# Shaping a minibinder against ribosomal RNA large subunit methyltransferase H

The target was ribosomal RNA large subunit methyltransferase H from unclassified Bdellovibrionales.

Target sequence: MKCGFYFLRGKTSAWAEAAAEEYTTKISNYIPFKREGLKSKLAERSKFEEKRRAEAEAILSKINPRDFVILFDESGRAFKNSIEFSREIVKTIESGANRLVFIIGGPYGFDERVTAVARARWSLSLLTMNHHVAQIAALEQIYRALTIWKGVPYHN

Starting binder sequence: SRERRERFVREVPDAAPDVLERMARRLVSSASADRFGRISRKAAAEVLQFWVRRGLVSDDDLDALLEELR

The two are predicted to dock like this:
Amino acid sequence: MKCGFYFLRGKTSAWAEAAAEEYTTKISNYIPFKREGLKSKLAERSKFEEKRRAEAEAILSKINPRDFVILFDESGRAFKNSIEFSREIVKTIESGANRLVFIIGGPYGFDERVTAVARARWSLSLLTMNHHVAQIAALEQIYRALTIWKGVPYHN
Amino acid sequence: SRERRERFVREVPDAAPDVLERMARRLVSSASADRFGRISRKAAAEVLQFWVRRGLVSDDDLDALLEELR
């Protein structure tokens, strides 16, 4: 099982990049894991829909037809707690899929081409989050699920 | 081959919706294939083109997709 984690690049933040890299290292001890920021090709002044389509092209360039694709999206399935969330991630890891891919959405939502290839859409929170915080929250929950999967003390 | 990929990319926009869904069922999970039947025909064709252009479809699968176009 390999895992990819993709997000749309925006303004850089030193603290967020450092935190994300720390999680990437910890997750990589459990499974092959690649974290990558994606660039869309459109100018800042482009229309909302054009930006969404350009982001979809960047996303689609990183996923294969048989990938198990999970979208982190505010309109996705909400979970009661971290235990429920971790069980769903573990089920996905144990699904027998060749590669698991997490996609963090941008501010324009997902184009239908992306939602068509997704196996699941999950929400990290009912509250709106900054995109850096959303990425780190996703990484934290993935890491927590891996510790539960391998019986390593972390979850309290 | 590259020539076969280019032929597919050129011809798939003309495919009927049921053909596009059958192509998707060869490549993706059943849940994702069902979604191909619900999105616009243009969007479904564009996803298939994108994967074929990028070389993400095996030669065997590409041959099967080309047969669906006949």

All structures and binding effects described here were computed, and none was measured.

## Helix 4 near target Ser61 and Pro65

W51R in the binder was expected to lower affinity for the target. Trp51, on helix 4, had rested against target Pro65 and Val117, and the arginine mutant could not be placed reliably. A flexible, charged side chain was probably a poor substitute for a broad ring on that nonpolar patch.

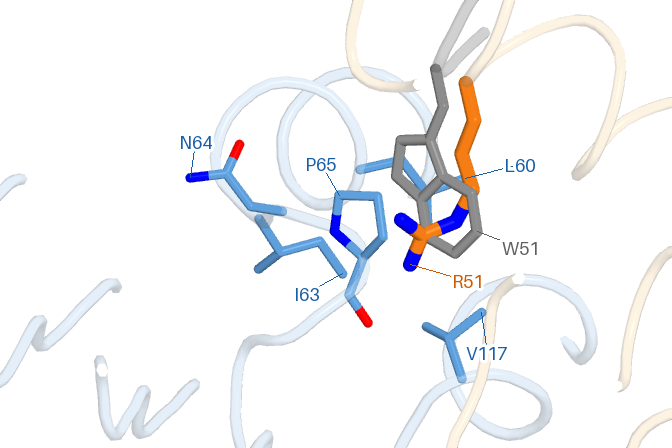
W51R is shown with target Leu60, Ile63, Asn64, Pro65 and Val117, with the old side chain gray, the new one orange and target residues blue. In every panel, a dashed line is a polar contact in that particular model; the description keeps to bonds found in a majority of the models.

The R54M mutant underperformed the working design, still the starting sequence, in predicted binding. Binder Arg54, also on helix 4, had lain against target Ser61. Methionine gave no dependable model of the complex, so the cause remained unclear.

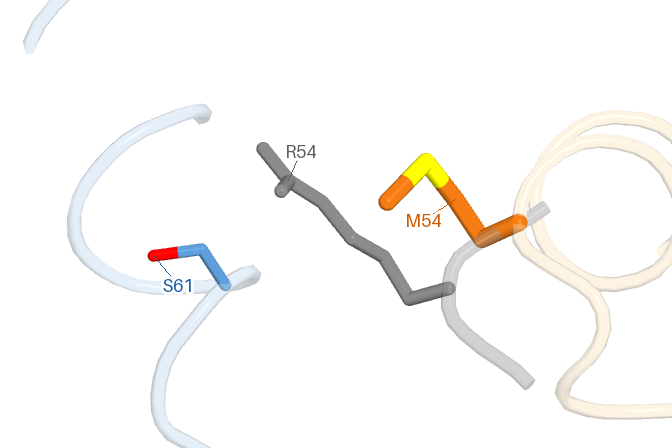
R54M is shown near target Ser61, with the mutant laid onto the earlier design's pose.

## Helices 2 and 3 and the target's loops

The R35M substitution was predicted to spare affinity, and was not kept. On binder helix 3, Arg35 had touched target Ala116 and hydrogen-bonded to the backbone of Ala118. Methionine preserved only the Ala116 contact, while binder Leu56 reached target Asn64. The hydrogen bond therefore seemed dispensable in this setting.

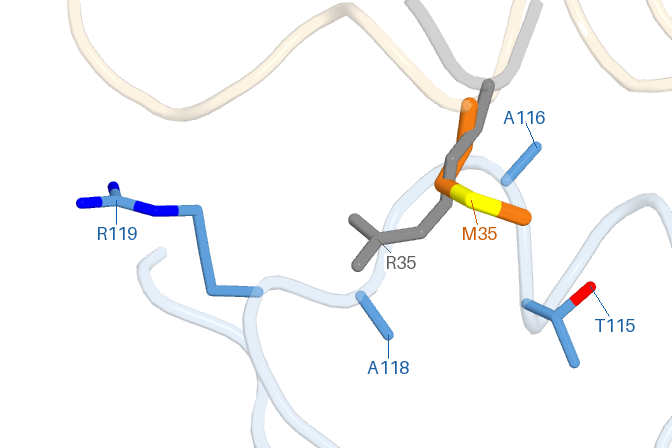
R35M is shown with target Thr115, Ala116, Ala118 and Arg119.

The modeled complex suggested that L27Y left binding about the same, so leucine stayed. Leu27, on binder helix 2, had only grazed target Pro65 and Arg66, whereas tyrosine leaned on Arg66. Binder Val28 moved from target Pro65 to Ala116 and Val117, amid other gains and losses that may have canceled out.

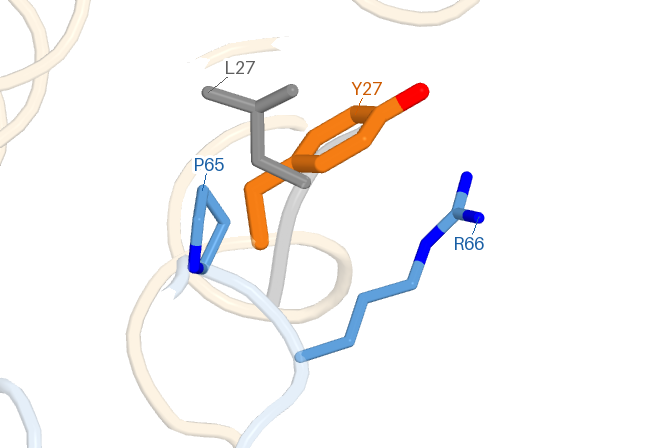
L27Y is shown with target Pro65 and Arg66.

Relative to the working design, R26Q made the predicted interaction weaker. Binder Arg26, on helix 2, had formed a backbone hydrogen bond to target Arg66, and the mutant's placement was uncertain. Glutamine has the same backbone atoms, so that contact did not explain the loss.

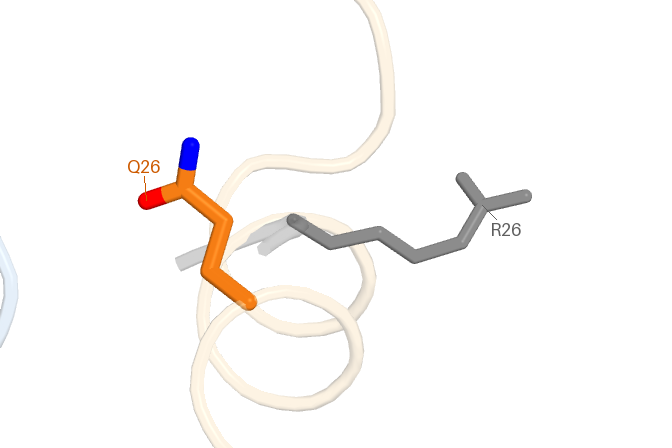
R26Q is shown laid onto the earlier design's pose, with no target residue close enough to draw.

D34E yielded a tighter predicted binder and entered the working design. Neither aspartate nor the longer glutamate held a steady target contact from this helix 3 position. Glutamate generally suits helices better and may have steadied this one, but the contacts offered no explanation.

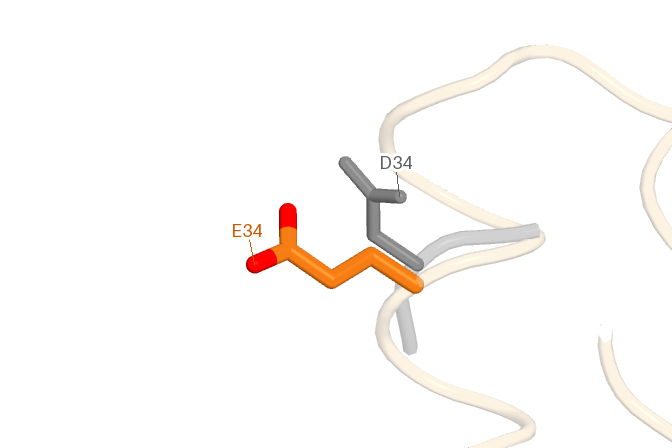
D34E is shown with no target residue close enough to draw.

## Around target Leu60, Arg119 and Pro65

F50I was expected to raise affinity, and was carried forward with D34E. On binder helix 4, Phe50 had covered target Leu60 and Ser61, while isoleucine settled on Leu60 alone. A compact, branched side chain may have fitted that leucine better, even though it reached less of the surface.

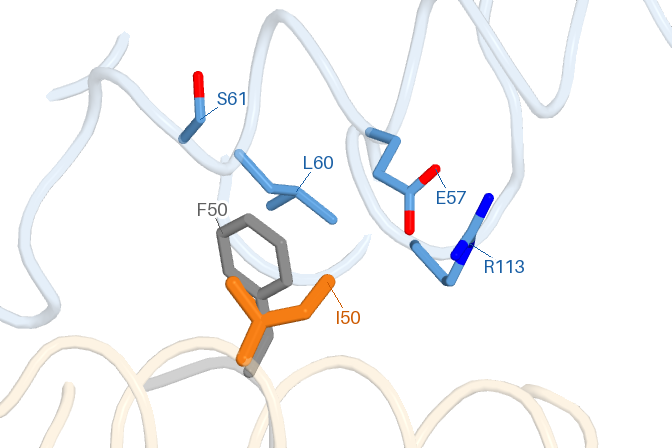
F50I is shown with target Glu57, Leu60, Ser61 and Arg113.

The S32D mutant roughly matched the working design in predicted binding, and serine stayed. Ser32, on binder helix 3, had touched target Val117 and hydrogen-bonded to the backbones of Val117 and Ala118. Aspartate instead formed a salt bridge with target Arg119, which also gained a hydrogen bond from binder Ser29 but lay near the like charge of binder Arg35. The exchange appeared to be an even one.

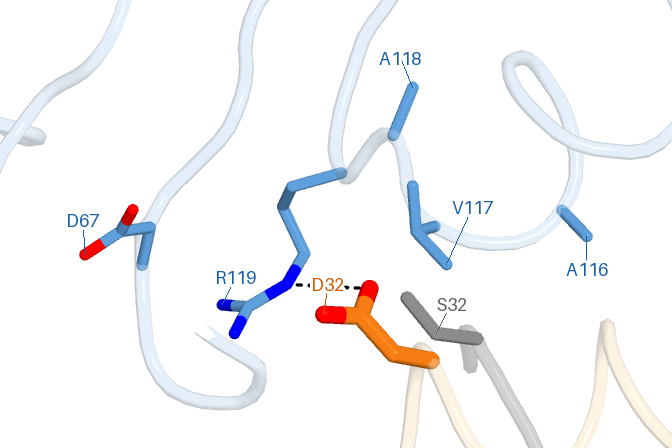
S32D is shown with target Asp67, Ala116, Val117, Ala118 and Arg119.

Together, L27F and R54V were predicted to compromise affinity severely. Binder Phe27 pressed on target Pro65 and Arg66, which leucine had only brushed, but neighboring Val28 lost its hold on Pro65. Binder Val54 scarcely reached target Ser61, where arginine had rested. Either substitution, or both, could have caused the damage.

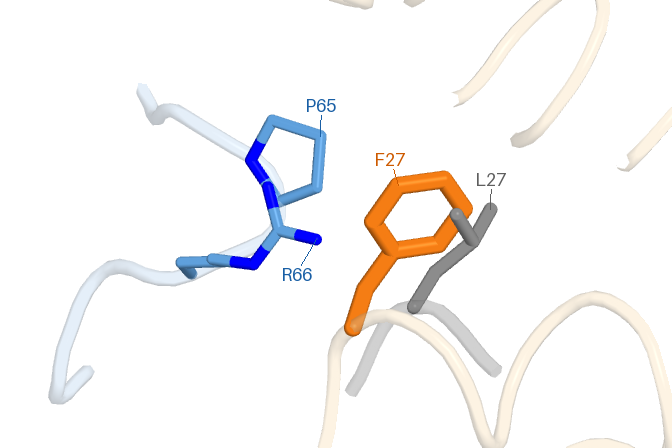
L27F is shown with target Pro65 and Arg66.

## Helix 4 against target Glu112 and Arg113

Modeling suggested that A43I loosened binding compared with the working design. Both alanine and isoleucine contacted target Glu112 and Arg113, and the mutant even added contacts elsewhere, including a salt bridge from binder Glu46 to target Arg53. The contacts thus did not explain the loss, though nonpolar bulk may have sat poorly beside these charged residues.

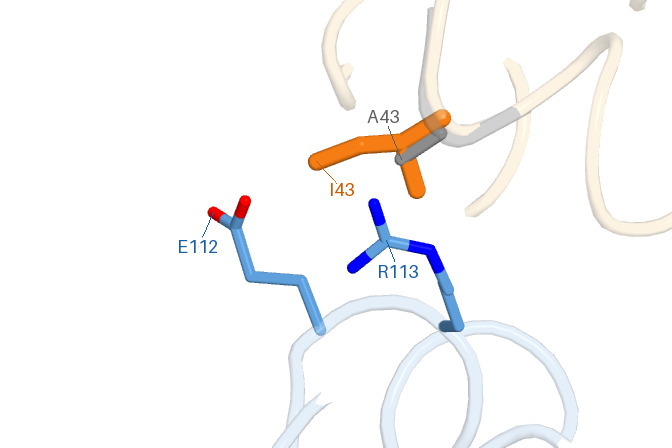
A43I is shown with target Glu112 and Arg113.

E46V made the computed interaction weaker than that of the working design. Binder Glu46 had formed a salt bridge with target Arg113. Valine still touched the arginine but could not pair with its charge, which suggested that contact alone was insufficient here.

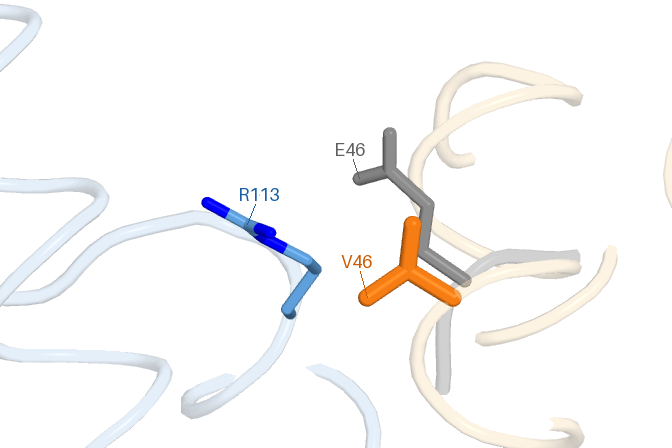
E46V is shown with target Arg113.

## Around target Ala116, Ser61 and Pro65

S32D and R35Y, applied together, yielded a far looser predicted binder. Binder Ser32 and Arg35 had hydrogen-bonded along the target backbone from Thr115 to Ala118, and the mutant had no trustworthy bound arrangement. Since S32D alone had been neutral in the same working design, suspicion fell on the bulky tyrosine or on losing both sets of bonds at once.

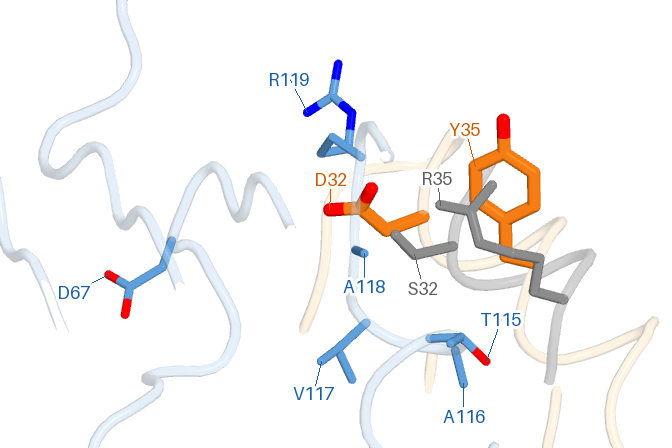
S32D and R35Y are shown with target Asp67 and Thr115 through Arg119.

I39L with R54F was expected to raise affinity, and both joined the working design. In the binder's loop, Leu39 kept isoleucine's contacts with target Glu112 and Ala116, while Phe54 replaced arginine against target Ser61. Binder Ile50 and Leu56 also reached that serine, and binder Glu46 paired with target Arg53, although binder Ala43 left target Glu112. Closer packing around Ser61 may have helped, but neither substitution could be credited alone.

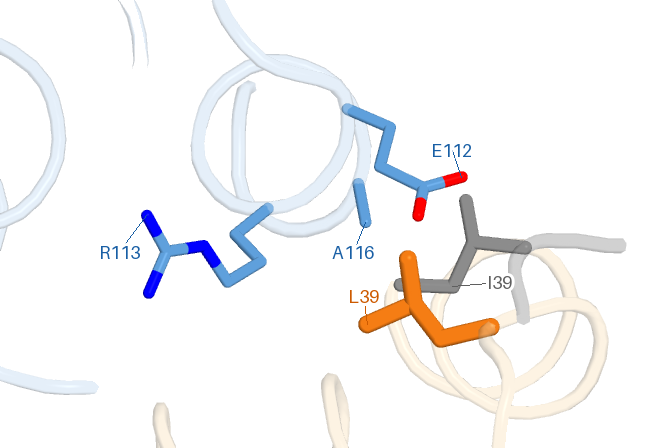
I39L is shown with target Glu112, Arg113 and Ala116.

The L27H mutant fell far below the working design in predicted binding. By this point binder Leu27 sat against target Pro65. Histidine only skimmed Pro65 and Arg66, and binder Val28 also lost the proline. New contacts from helix 3 apparently could not compensate for the missing nonpolar packing.

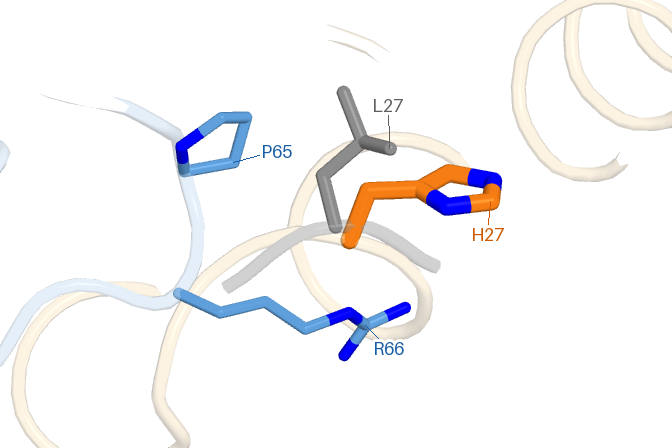
L27H is shown with target Pro65 and Arg66.

## The target's arginines and the Pro65 loop

The S32D substitution, made in the current working design, was predicted to boost affinity and was kept. Binder Ser32 had by now only a glancing contact with the target. Aspartate lay along target Arg119 and formed a salt bridge with it, and binder Ala31 joined the packing. Against this, binder Arg35 came near the same positive charge, and some contacts disappeared, including a salt bridge from binder Asp61 to target Arg66. The earlier neutral exchange had cost serine's hydrogen bonds, and having none left to lose probably made the difference.

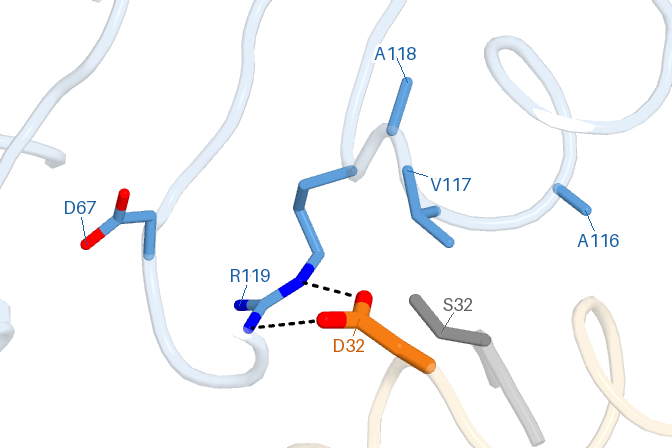
S32D is shown with target Asp67 and Ala116 through Arg119.

The modeled complex suggested that E46R loosened binding. Binder Glu46 had bridged target Arg53 and Arg113. Arginine found a new partner in target Glu57 but brought positive charge close to Arg113. Together with E46V, this pointed to a preference for an acidic side chain.

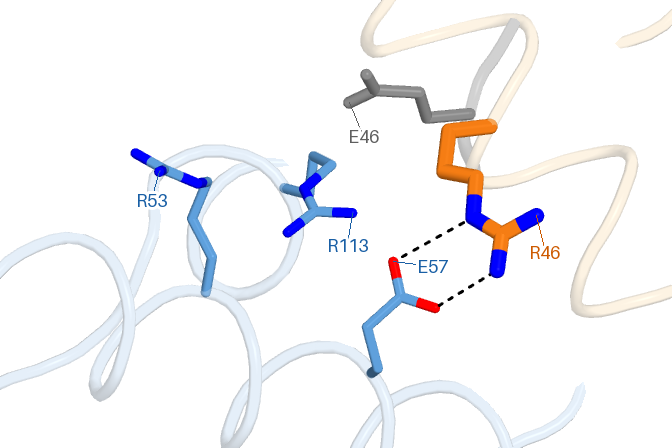
E46R is shown with target Arg53, Glu57 and Arg113.

Relative to the working design, L27A made the predicted interaction much weaker. Binder Leu27 had rested on target Pro65, whereas alanine hardly reached Pro65 or Arg66. It was probably too short, and new contacts from binder Val47 and Trp51 to target Leu60 did not rescue it.

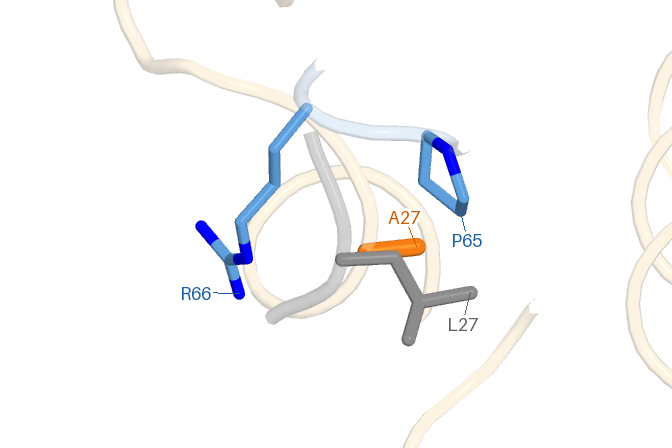
L27A is shown with target Pro65 and Arg66.

## The whole interface

The best design carried S32D, D34E, I39L, F50I and R54F. It had a confidently modeled interface and was predicted to bind far better than the start.

Final binder sequence: SRERRERFVREVPDAAPDVLERMARRLVSSADAERFGRLSRKAAAEVLQIWVRFGLVSDDDLDALLEELR

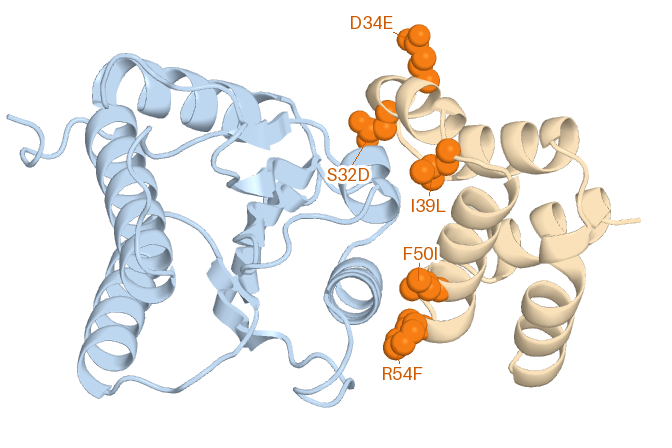
The final complex is shown with the target pale blue, the binder pale orange and the side chains that differ from the start as orange spheres.

The predictions favored nonpolar packing, with binder Trp51 on target Pro65 and Val117, binder Leu27 on Pro65, and binder Ile50 on target Leu60. They also favored acids facing the target's arginines: binder Glu46 for Arg53 and Arg113, and binder Asp32 for Arg119 once serine's hydrogen bonds had lapsed. Elsewhere in the binder, they preferred Leu39 and Phe54 as a pair, a small alanine at 43, and Arg26 and Glu34 for reasons the contacts left open.

Among binder changes, the predictions argued against arginine at 51, valine or arginine at 46, isoleucine at 43, methionine at 54, and the pairs L27F with R54V and S32D with R35Y. Position 27 tolerated tyrosine early on, but histidine and alanine were costly once leucine had settled onto target Pro65.